The target was a thioredoxin domain-containing protein from Akkermansia.

Target sequence, possibly a single domain: MKKLITLLTVCSLSVLSQAWADVKLPKGTFTTDRLEEALKTAREQKKPVAYLYTNTATTCPLASGASEGFLEAVGRRCVLVYLPVKDGKKSGVSDAVKTALKQGKYYPKLVLTDTDGGRAQCFTYEAYKADSKKTGREIKRQITALSKKQG

Starting nanobody, numbered sequentially along the chain: QVQLVESGGGLVQAGGSLRLSCAVSGRTSDINFMGWFRQAPGKEREFVATIRWDNGDTLYADSVKGRFTISRDTAKNMVFLQMNSLKIEDTALYYCAVSENFAWQDAGQPEEYDYWGQGTQVTVSS

The predicted pose of the binder on its target:
């Protein structure tokens, strides 16, 4: 009841026919059926892995804006894996990533790992909404930290 | 590979109470929220209540708020629905459902649930 009204306040204004806010994934984004290939690419390129848990077809501008903000912060510095909200938890990702994904109530979520799935850290929609500039800086710092471990 | 078994349904007079139970077995490590839905004859399946597994946060349909209470027992992998002040319009087949989704903003939508029980009948008489 109250939380359904809160959910409507956060994302449901899209029902009022506001602008389409589709999230466009960068070229080269991996889907979960290609996760092994994504991990191989991350090792070869010595890049961290970024999992973006989102709904690319959302009409909610707050959700699409946060997804785009996560993508901008990641840039080309990670191998990117798309986890669709509907099927993301069934993708065969590691237990560490699944545990990280339990943080926060809302999508989108961004999880950064090294190539072995270690040091998983989740950046939530809630954190982005509270302070998008700080969240972006923290994402970039974590990418740098994970990149130095790879050498 | 998750199985859900509802129990506790039955016949009750208007104004009465029932407590529904749902036991989850099989692969339960990925449960993120559990809910109750109901379906009356000739109607679509309707959201009743949901509970977030990790912290116990709840959502209720407007039609049941203040009368129904959802709760959970994480050790036994069970969810419950305490139904008080029952009305004739509460008559329905009640379904328990499990979601493995990591986001909760659409938890009132049936398509967000991955596994469903067979249902337990609740009949409220005047």
């Amino acid at each position: 009841m109250k939380k359904l009204i809160t959910l409507l306040t956060v994302c449901s204004l899209s029902v009022l026919s506001q602008a389409w806010a589709d999230v466009k994934l960068p070229k080269g984004t991996f889907t979960t059926d290609r996760l092994e290939e994504a991990l191989k690419t991350a090792r070869e390129q010595k890049k961290p892995v970024a999992y973006l848990y989102t709904n690319t077809a959302t009409t909610c501008p707050l959700a699409s804006g946060a997804s785009e903000g996560f993508l901008e912060a990641v840039g080309r510095r990670c191998v990117l894996v798309y986890l669709p909200v509907k099927d993301g938890k069934k993708s065969g990702v590691s237990d560490a990533v699944k545990t990280a994904l339990k943080q926060g109530k809302y999508y989108p979520k961004l999880v950064l790992t090294d190539t072995d799935g270690g040091r998983a850290q989740c950046f939530t929609y809630e954190a982005y909404k509270a302070d998008s500039k700080k969240t972006g800086r923290e994402i970039k710092r974590q990418i740098t930290a994970l990149s130095k471990k790879q050498g | 590979q998750v199985q859900l078994v509802e129990s506790g349904g039955g016949l009750v007079q208007a104004g009465g109470s029932l407590r529904l139970s749902c036991a989850v077995s099989g692969r339960t490590s990925d449960i993120n929220f559990m809910g109750w839905f109901r379906q009356a004859p000739g109607k679509e399946r309707e959201f009743v209540a949901t509970i977030r597994w990790d912290n116990g946060d709840t959502l209720y349909a407007d039609s049941v708020k203040g009368r129904f209470t959802i709760s959970r027992d994480t050790a036994k992998n069970m969810v419950f629905l305490q139904m008080n002040s029952l009305k004739i319009e509460d008559t329905a087949l009640y379904y328990c459902a499990v979601s493995e989704n990591f986001a909760w903003q659409d938890a009132g939508q049936p398509e967000e649930y991955d596994y469903w029980g067979q249902g337990t009948q609740v009949t409220v008489s005047s």

All structures and effects described here came from comparing computer predictions of the interface, and none was measured.

## Step 1: Q105Y

The replacement Q105Y, in the binder's CDR3, was predicted to weaken binding greatly. The glutamine had rested against target Y106 and Y107 and hydrogen-bonded to the backbone of Y107. With tyrosine, the model could not place the binder reliably. A rigid, bulky ring probably could not reproduce the fit of the slimmer amide. The starting design remained the template, the best design so far and the basis for the next step.

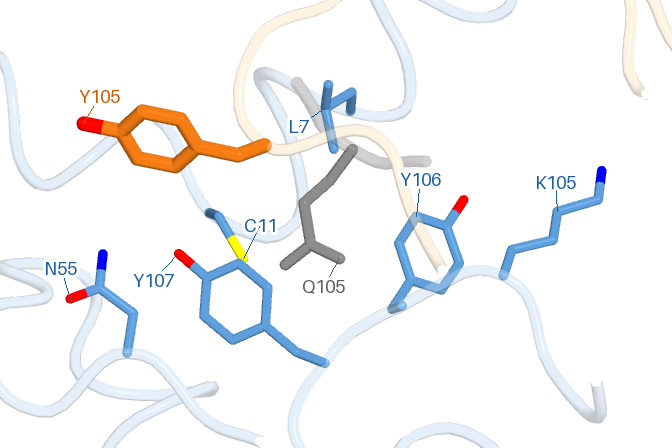
Q105Y laid onto the earlier pose near target K105, Y106 and Y107, with the old side chain in gray, the new one in orange and target residues in blue. Only one of the repeated predictions is pictured each time, with dashes for its possible hydrogen bonds; the text follows the consensus of the predictions, so the two can differ.

## Step 2: D54L and W104F

Together, D54L in CDR2 and W104F in CDR3 made the design more likely to bind, by the model. Binder position 54 only grazed target K102, whether as aspartate or leucine. F104 kept the tryptophan's backbone hydrogen bond and its packing with target K105, while binder D57 gained packing against the same lysine. The smaller ring thus appeared sufficient, although the gain could not be assigned to either replacement alone. Both entered the template.

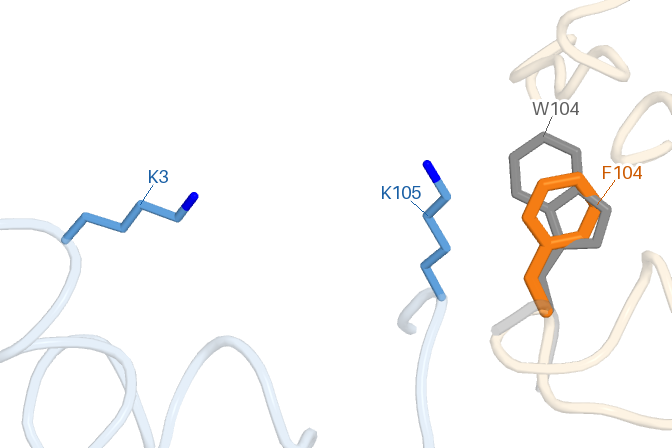
W104F beside target K3 and K105.

## Step 3: F104Q

Predicted binding weakened with F104Q. The main-chain hydrogen bond to target K105 survived, but the glutamine no longer lay against that residue, and binder F102 lost its packing with target K89. An aromatic ring probably covered the hydrocarbon part of the K105 side chain better than a polar amide could. The template kept F104.

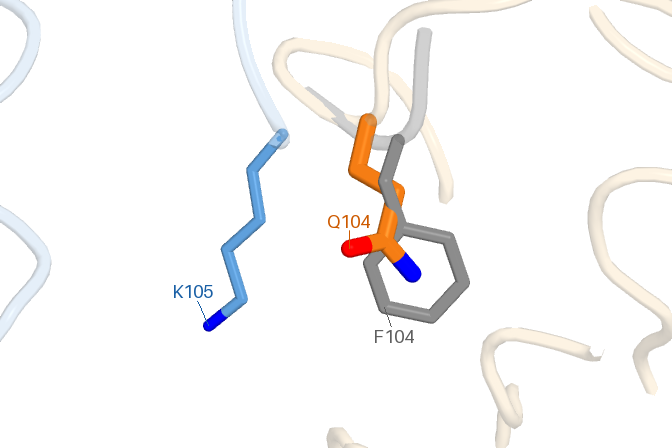
F104Q beside target K105.

## Step 4: Q105L

By the model, Q105L left the binder far less likely to bind. No dependable arrangement of the complex emerged, and the replacement was dropped. Leucine is close to glutamine in size, but its side chain cannot hydrogen-bond to the backbone of target Y107. Taken with the tyrosine result, this suggested that the amide itself mattered.

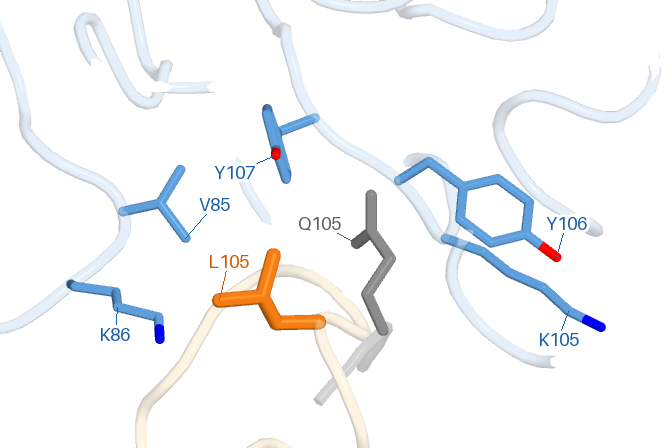
Q105L among target V85, K86, K105, Y106 and Y107.

## Step 5: R52D and N101R

Combining R52D in CDR2 with N101R in CDR3 was predicted to weaken binding sharply. Binder R52 had hydrogen-bonded to the backbone of target K102 and G104 and leaned on K105, whereas the short aspartate held no lasting contact. Binder N101 had only brushed target Y53, V85 and K86, and R101 gained a hydrogen bond to the V85 backbone. Elsewhere, binder S29 lost its backbone hydrogen bond to target K102, and binder F102 its packing with target K89. Removing the long donor side chain at position 52 was a plausible cause, though it was not tested alone. Neither replacement was kept.

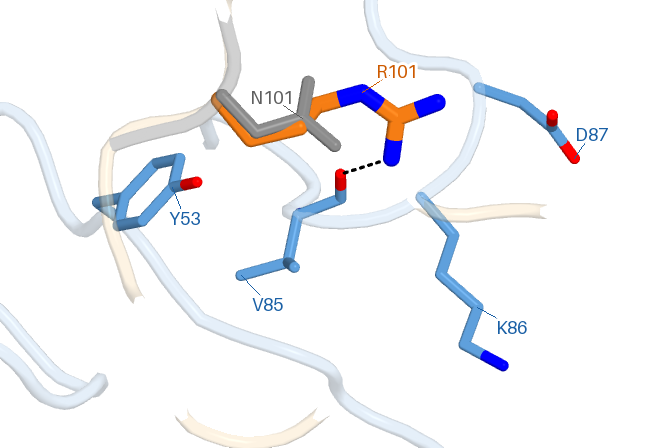
N101R near target Y53, V85, K86 and D87.

## Step 6: R52S and N101D

With R52S and N101D, the design was much less likely to bind, by the model, and the template was unchanged. The binder could not be positioned with confidence, so its new contacts were unknown. Serine was presumably too short to reach the target backbone as R52 had, but the added charge at binder position 101 may also have contributed.

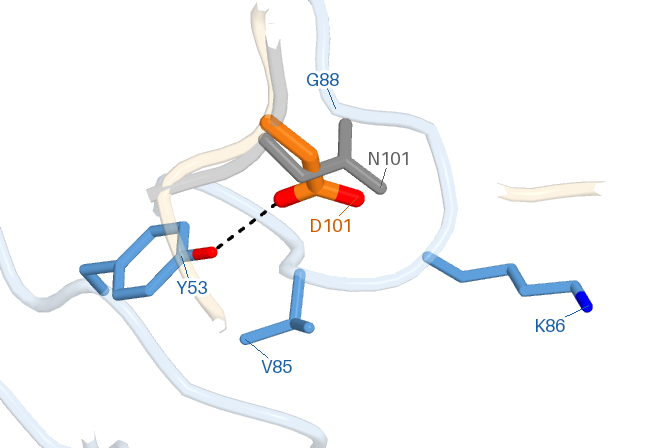
N101D near target Y53, V85, K86 and G88.

## Step 7: N32S and F102L

The pairing of N32S in CDR1 with F102L in CDR3 greatly weakened predicted binding. Binder N32 had only skimmed target K102. Binder F102, in contrast, had nestled among target Y53, K89, K98, L101 and K102, with backbone hydrogen bonds to Y53 and K109. The variant had no reliable pose and was set aside. Leucine may have filled this site less well than the flat ring, although an effect of N32S could not be excluded.

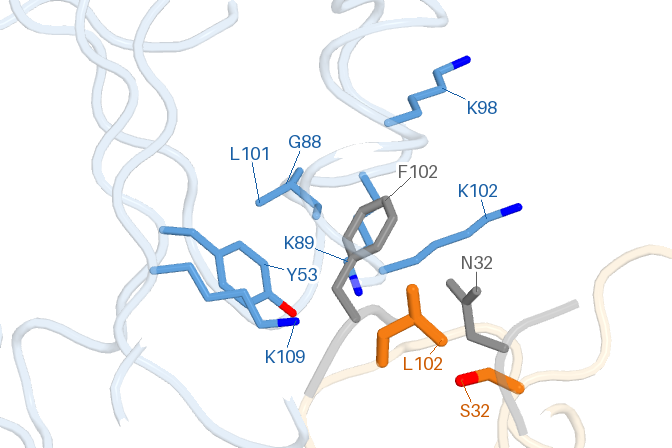
F102L and N32S with target Y53, K89, K98, L101, K102 and K109.

## Step 8: D30E and F102A

A variant carrying D30E in CDR1 and F102A was far less likely to bind, according to the model, which found no convincing placement for it. Glutamate preserved the charge with which binder D30 had formed a salt bridge to target K98, whereas alanine removed the whole ring from position 102. The lost packing was therefore the likelier explanation. The template retained both original residues.

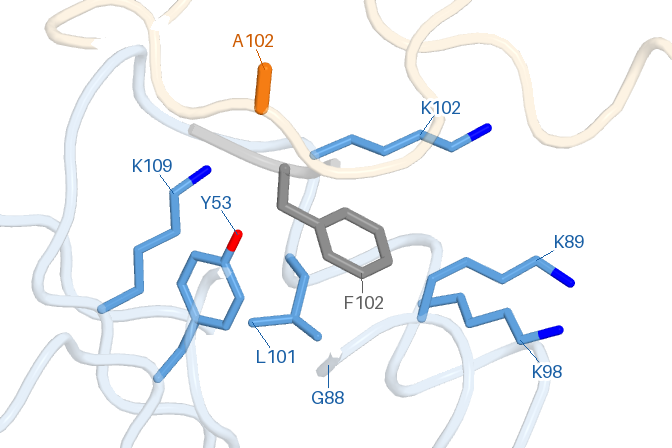
F102A laid onto the earlier pose, among target Y53, K98, L101 and K102.

## Step 9: F102V and Q105L

F102V with Q105L was predicted to weaken binding severely. The pair removed both the ring beside target Y53 and the amide bonded to target Y107, and the binder's position became uncertain. Because Q105L alone had already caused a large loss, this step said little about valine. Neither replacement was carried forward.

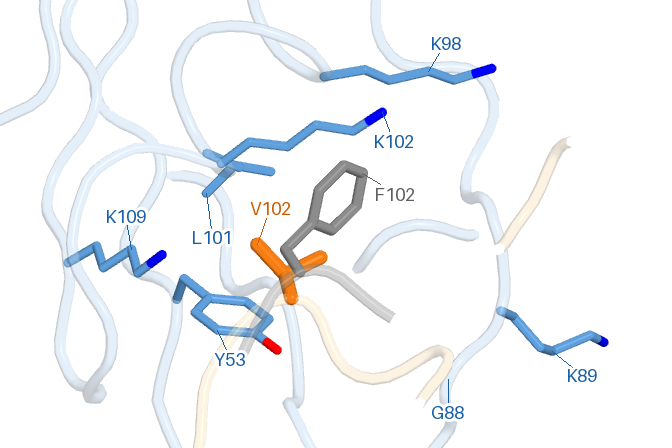
F102V surrounded by target Y53, K89, K98, L101 and K102.

## Step 10: L54Y and F102V

When L54Y accompanied F102V, the model judged the design much less likely to bind. It yielded no trustworthy pose, and the template stood. Binder L54 had made only glancing contact with target K102, so the small, branched valine at the closely packed position 102 was the stronger suspect. Every variant lacking binder F102 had fared badly, though each had carried a second replacement.

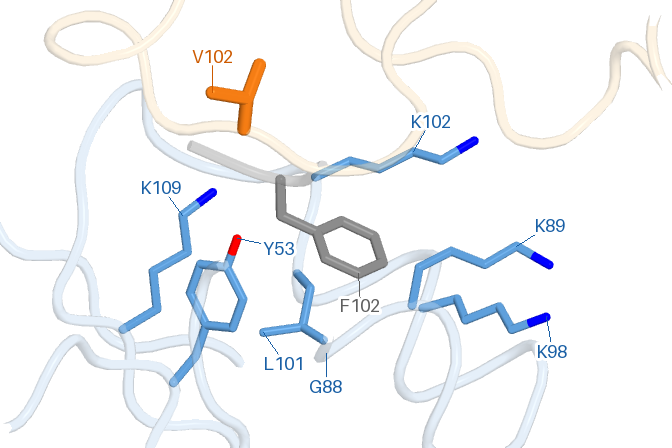
F102V laid onto the earlier pose, near target Y53, K98, L101, K102 and K109.

## Step 11: N101I and E112A

The CDR3 replacements N101I and E112A were predicted to strengthen binding. Isoleucine touched target Y53 and V85 only lightly, much as asparagine had, and binder position 112 had no persistent contact before or after. Binder F104 gained packing against target Y106. However, binder R52 and D57 stopped packing against target K105, R52 sat close to the like-charged target K109, and binder S29 lost its hydrogen bond to target K102. These mixed changes did not clearly explain the gain. Both replacements joined the template.

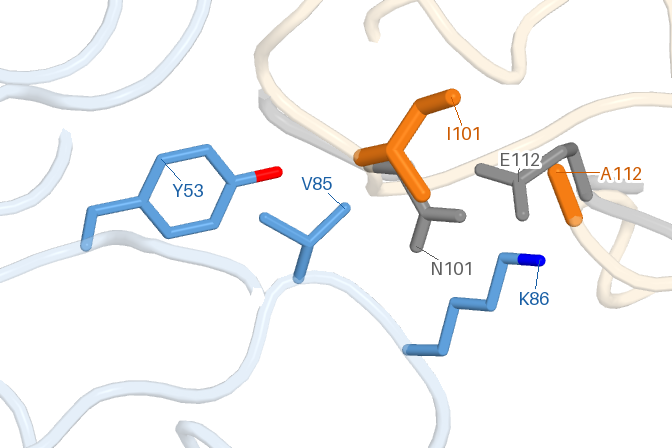
N101I and E112A, with target Y53, V85 and K86.

## Step 12: N55D

N55D, in the binder's CDR2, made binding more likely, by the model. The asparagine had made no stable contact, but the aspartate formed a salt bridge with target K105, and binder D57 regained its packing against that lysine. Since the two side chains are almost the same shape, the benefit probably came from the negative charge. D55 became part of the template.

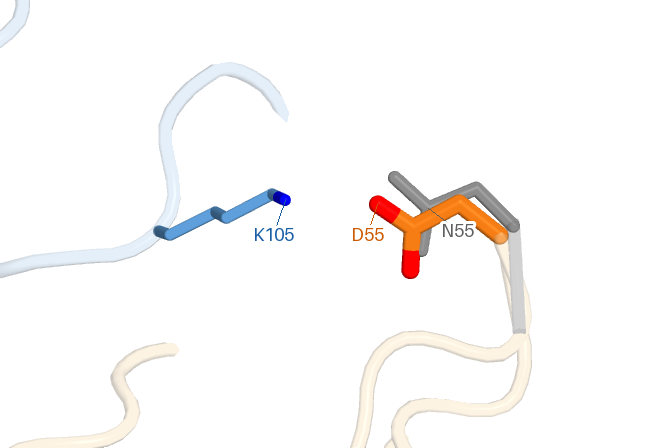
N55D beside target K105.

## Step 13: D55F and D114V

Introducing D55F together with D114V in CDR3 weakened predicted binding by a wide margin. F55 gave up the salt bridge to target K105 and scarcely reached K102. V114 settled against target G88 and K89, where the template's aspartate had held no steady contact. Packing was also lost between binder D57 and target K105, and between binder D106 and target K86. The new nonpolar contact apparently could not offset these losses, and the pair was discarded.

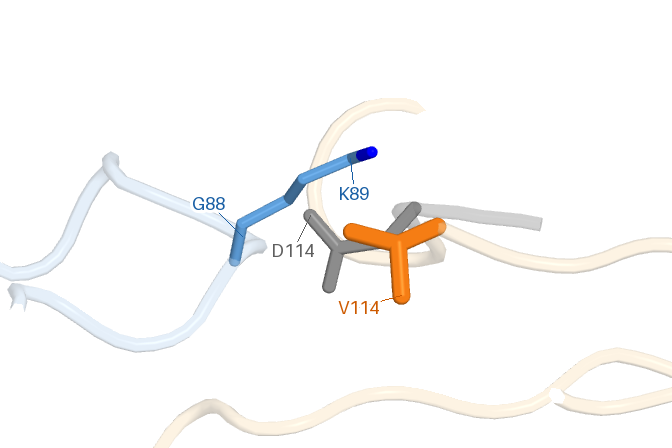
D114V beside target G88 and K89.

## Step 14: F104L and Y115N

After F104L and Y115N, both in CDR3, the design was less likely to bind, by the model. Leucine preserved the backbone hydrogen bond to target K105 and the packing with K105 and Y106, and binder position 115 made no sustained contact in either form. Binder D106 lost its packing against target K86. Leucine may have offered a poorer surface than the ring, or Y115 may have supported the loop, but the contacts did not settle this. The template stayed as it was.

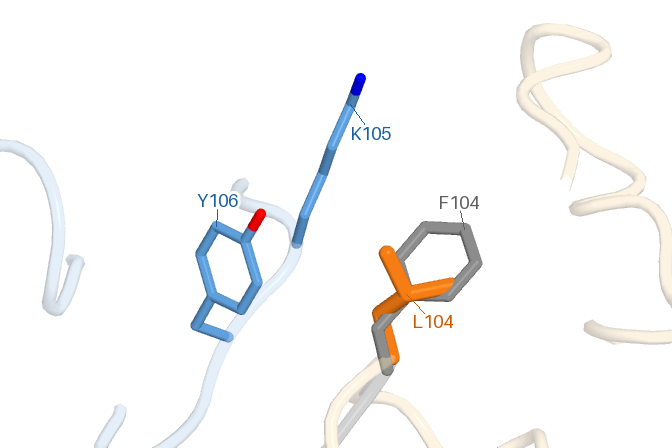
F104L beside target K105 and Y106.

## Step 15: D55N and E100L

The reversion D55N, combined with E100L in CDR3, was predicted to weaken binding markedly. The salt bridge from position 55 to target K105 disappeared, as did the packing of binder D106 against target K86. L100 lay against target K89, which the template's glutamate had not steadily engaged, and binder D114 gained a salt bridge to K89. As in step 13, contacts near K89 seemed a poor exchange for the charge at position 55. Neither replacement was adopted.

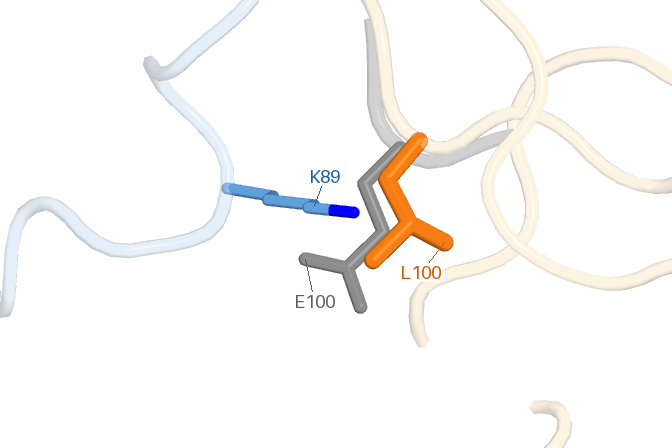
E100L beside target K89.

## Step 16: Q105K

Q105K made the nanobody far less likely to bind, by the model, and was not retained. Where glutamine had fitted against target Y106 and Y107, lysine gave no well-defined complex. Lysine can donate hydrogen bonds, but it lacks the amide's geometry, and its charge was probably unwelcome on this lysine-rich surface.

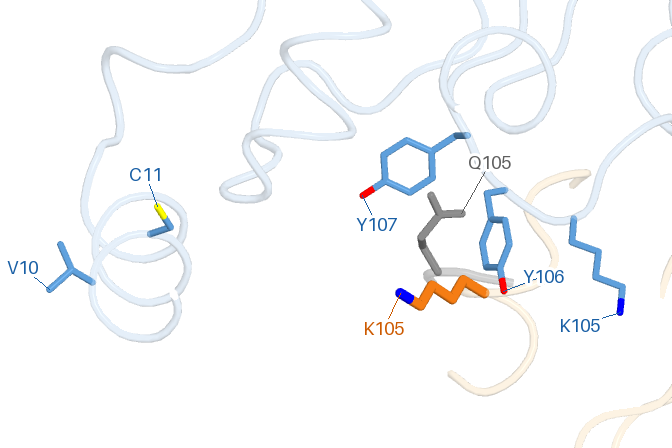
Q105K among target V10, C11, K105, Y106 and Y107.

## The final design and the target's preferences

The best design was the template from step 12, carrying D54L, N55D, N101I, W104F and E112A. By the model, it was far more likely to bind than the starting nanobody, and its interface was predicted with confidence.

Final sequence: QVQLVESGGGLVQAGGSLRLSCAVSGRTSDINFMGWFRQAPGKEREFVATIRWLDGDTLYADSVKGRFTISRDTAKNMVFLQMNSLKIEDTALYYCAVSEIFAFQDAGQPEAYDYWGQGTQVTVSS

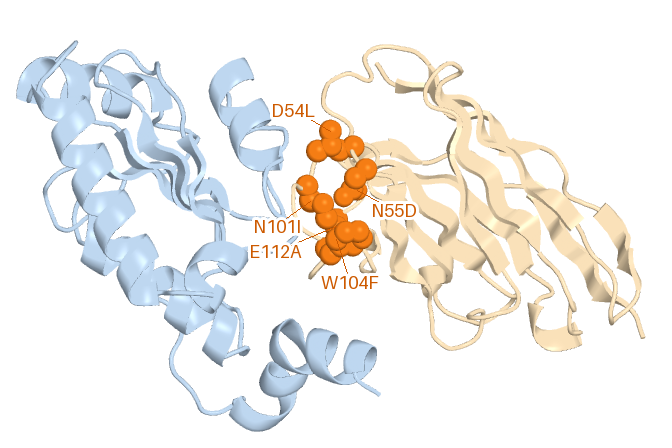
The whole final complex, with the target in pale blue, the binder in pale orange and side chains that differ from the start as orange spheres.

The predictions favored an interface built around binder residues 102 to 105. Phenylalanine at 102 occupied the site lined by target Y53, K98, L101 and K102. An aromatic ring at 104 covered target K105 and Y106, and glutamine at 105 combined packing with a hydrogen bond to the backbone of target Y107. Around this core, the preferred binder offered acidic side chains to the target's lysines, with D55 and D57 facing K105 and D30 facing K98. It also kept arginine at 52 to reach the target backbone. Binder L54, I101 and A112 were accommodated, but their separate contributions were unresolved.

The clearest replacements to avoid were tyrosine, leucine or lysine at binder position 105, and glutamine at 104. On the evidence of paired replacements, the predictions also disfavored shrinking F102 or removing R52. Finally, they favored keeping the negative charge at binder position 55 over trading it for extra contacts around target K89.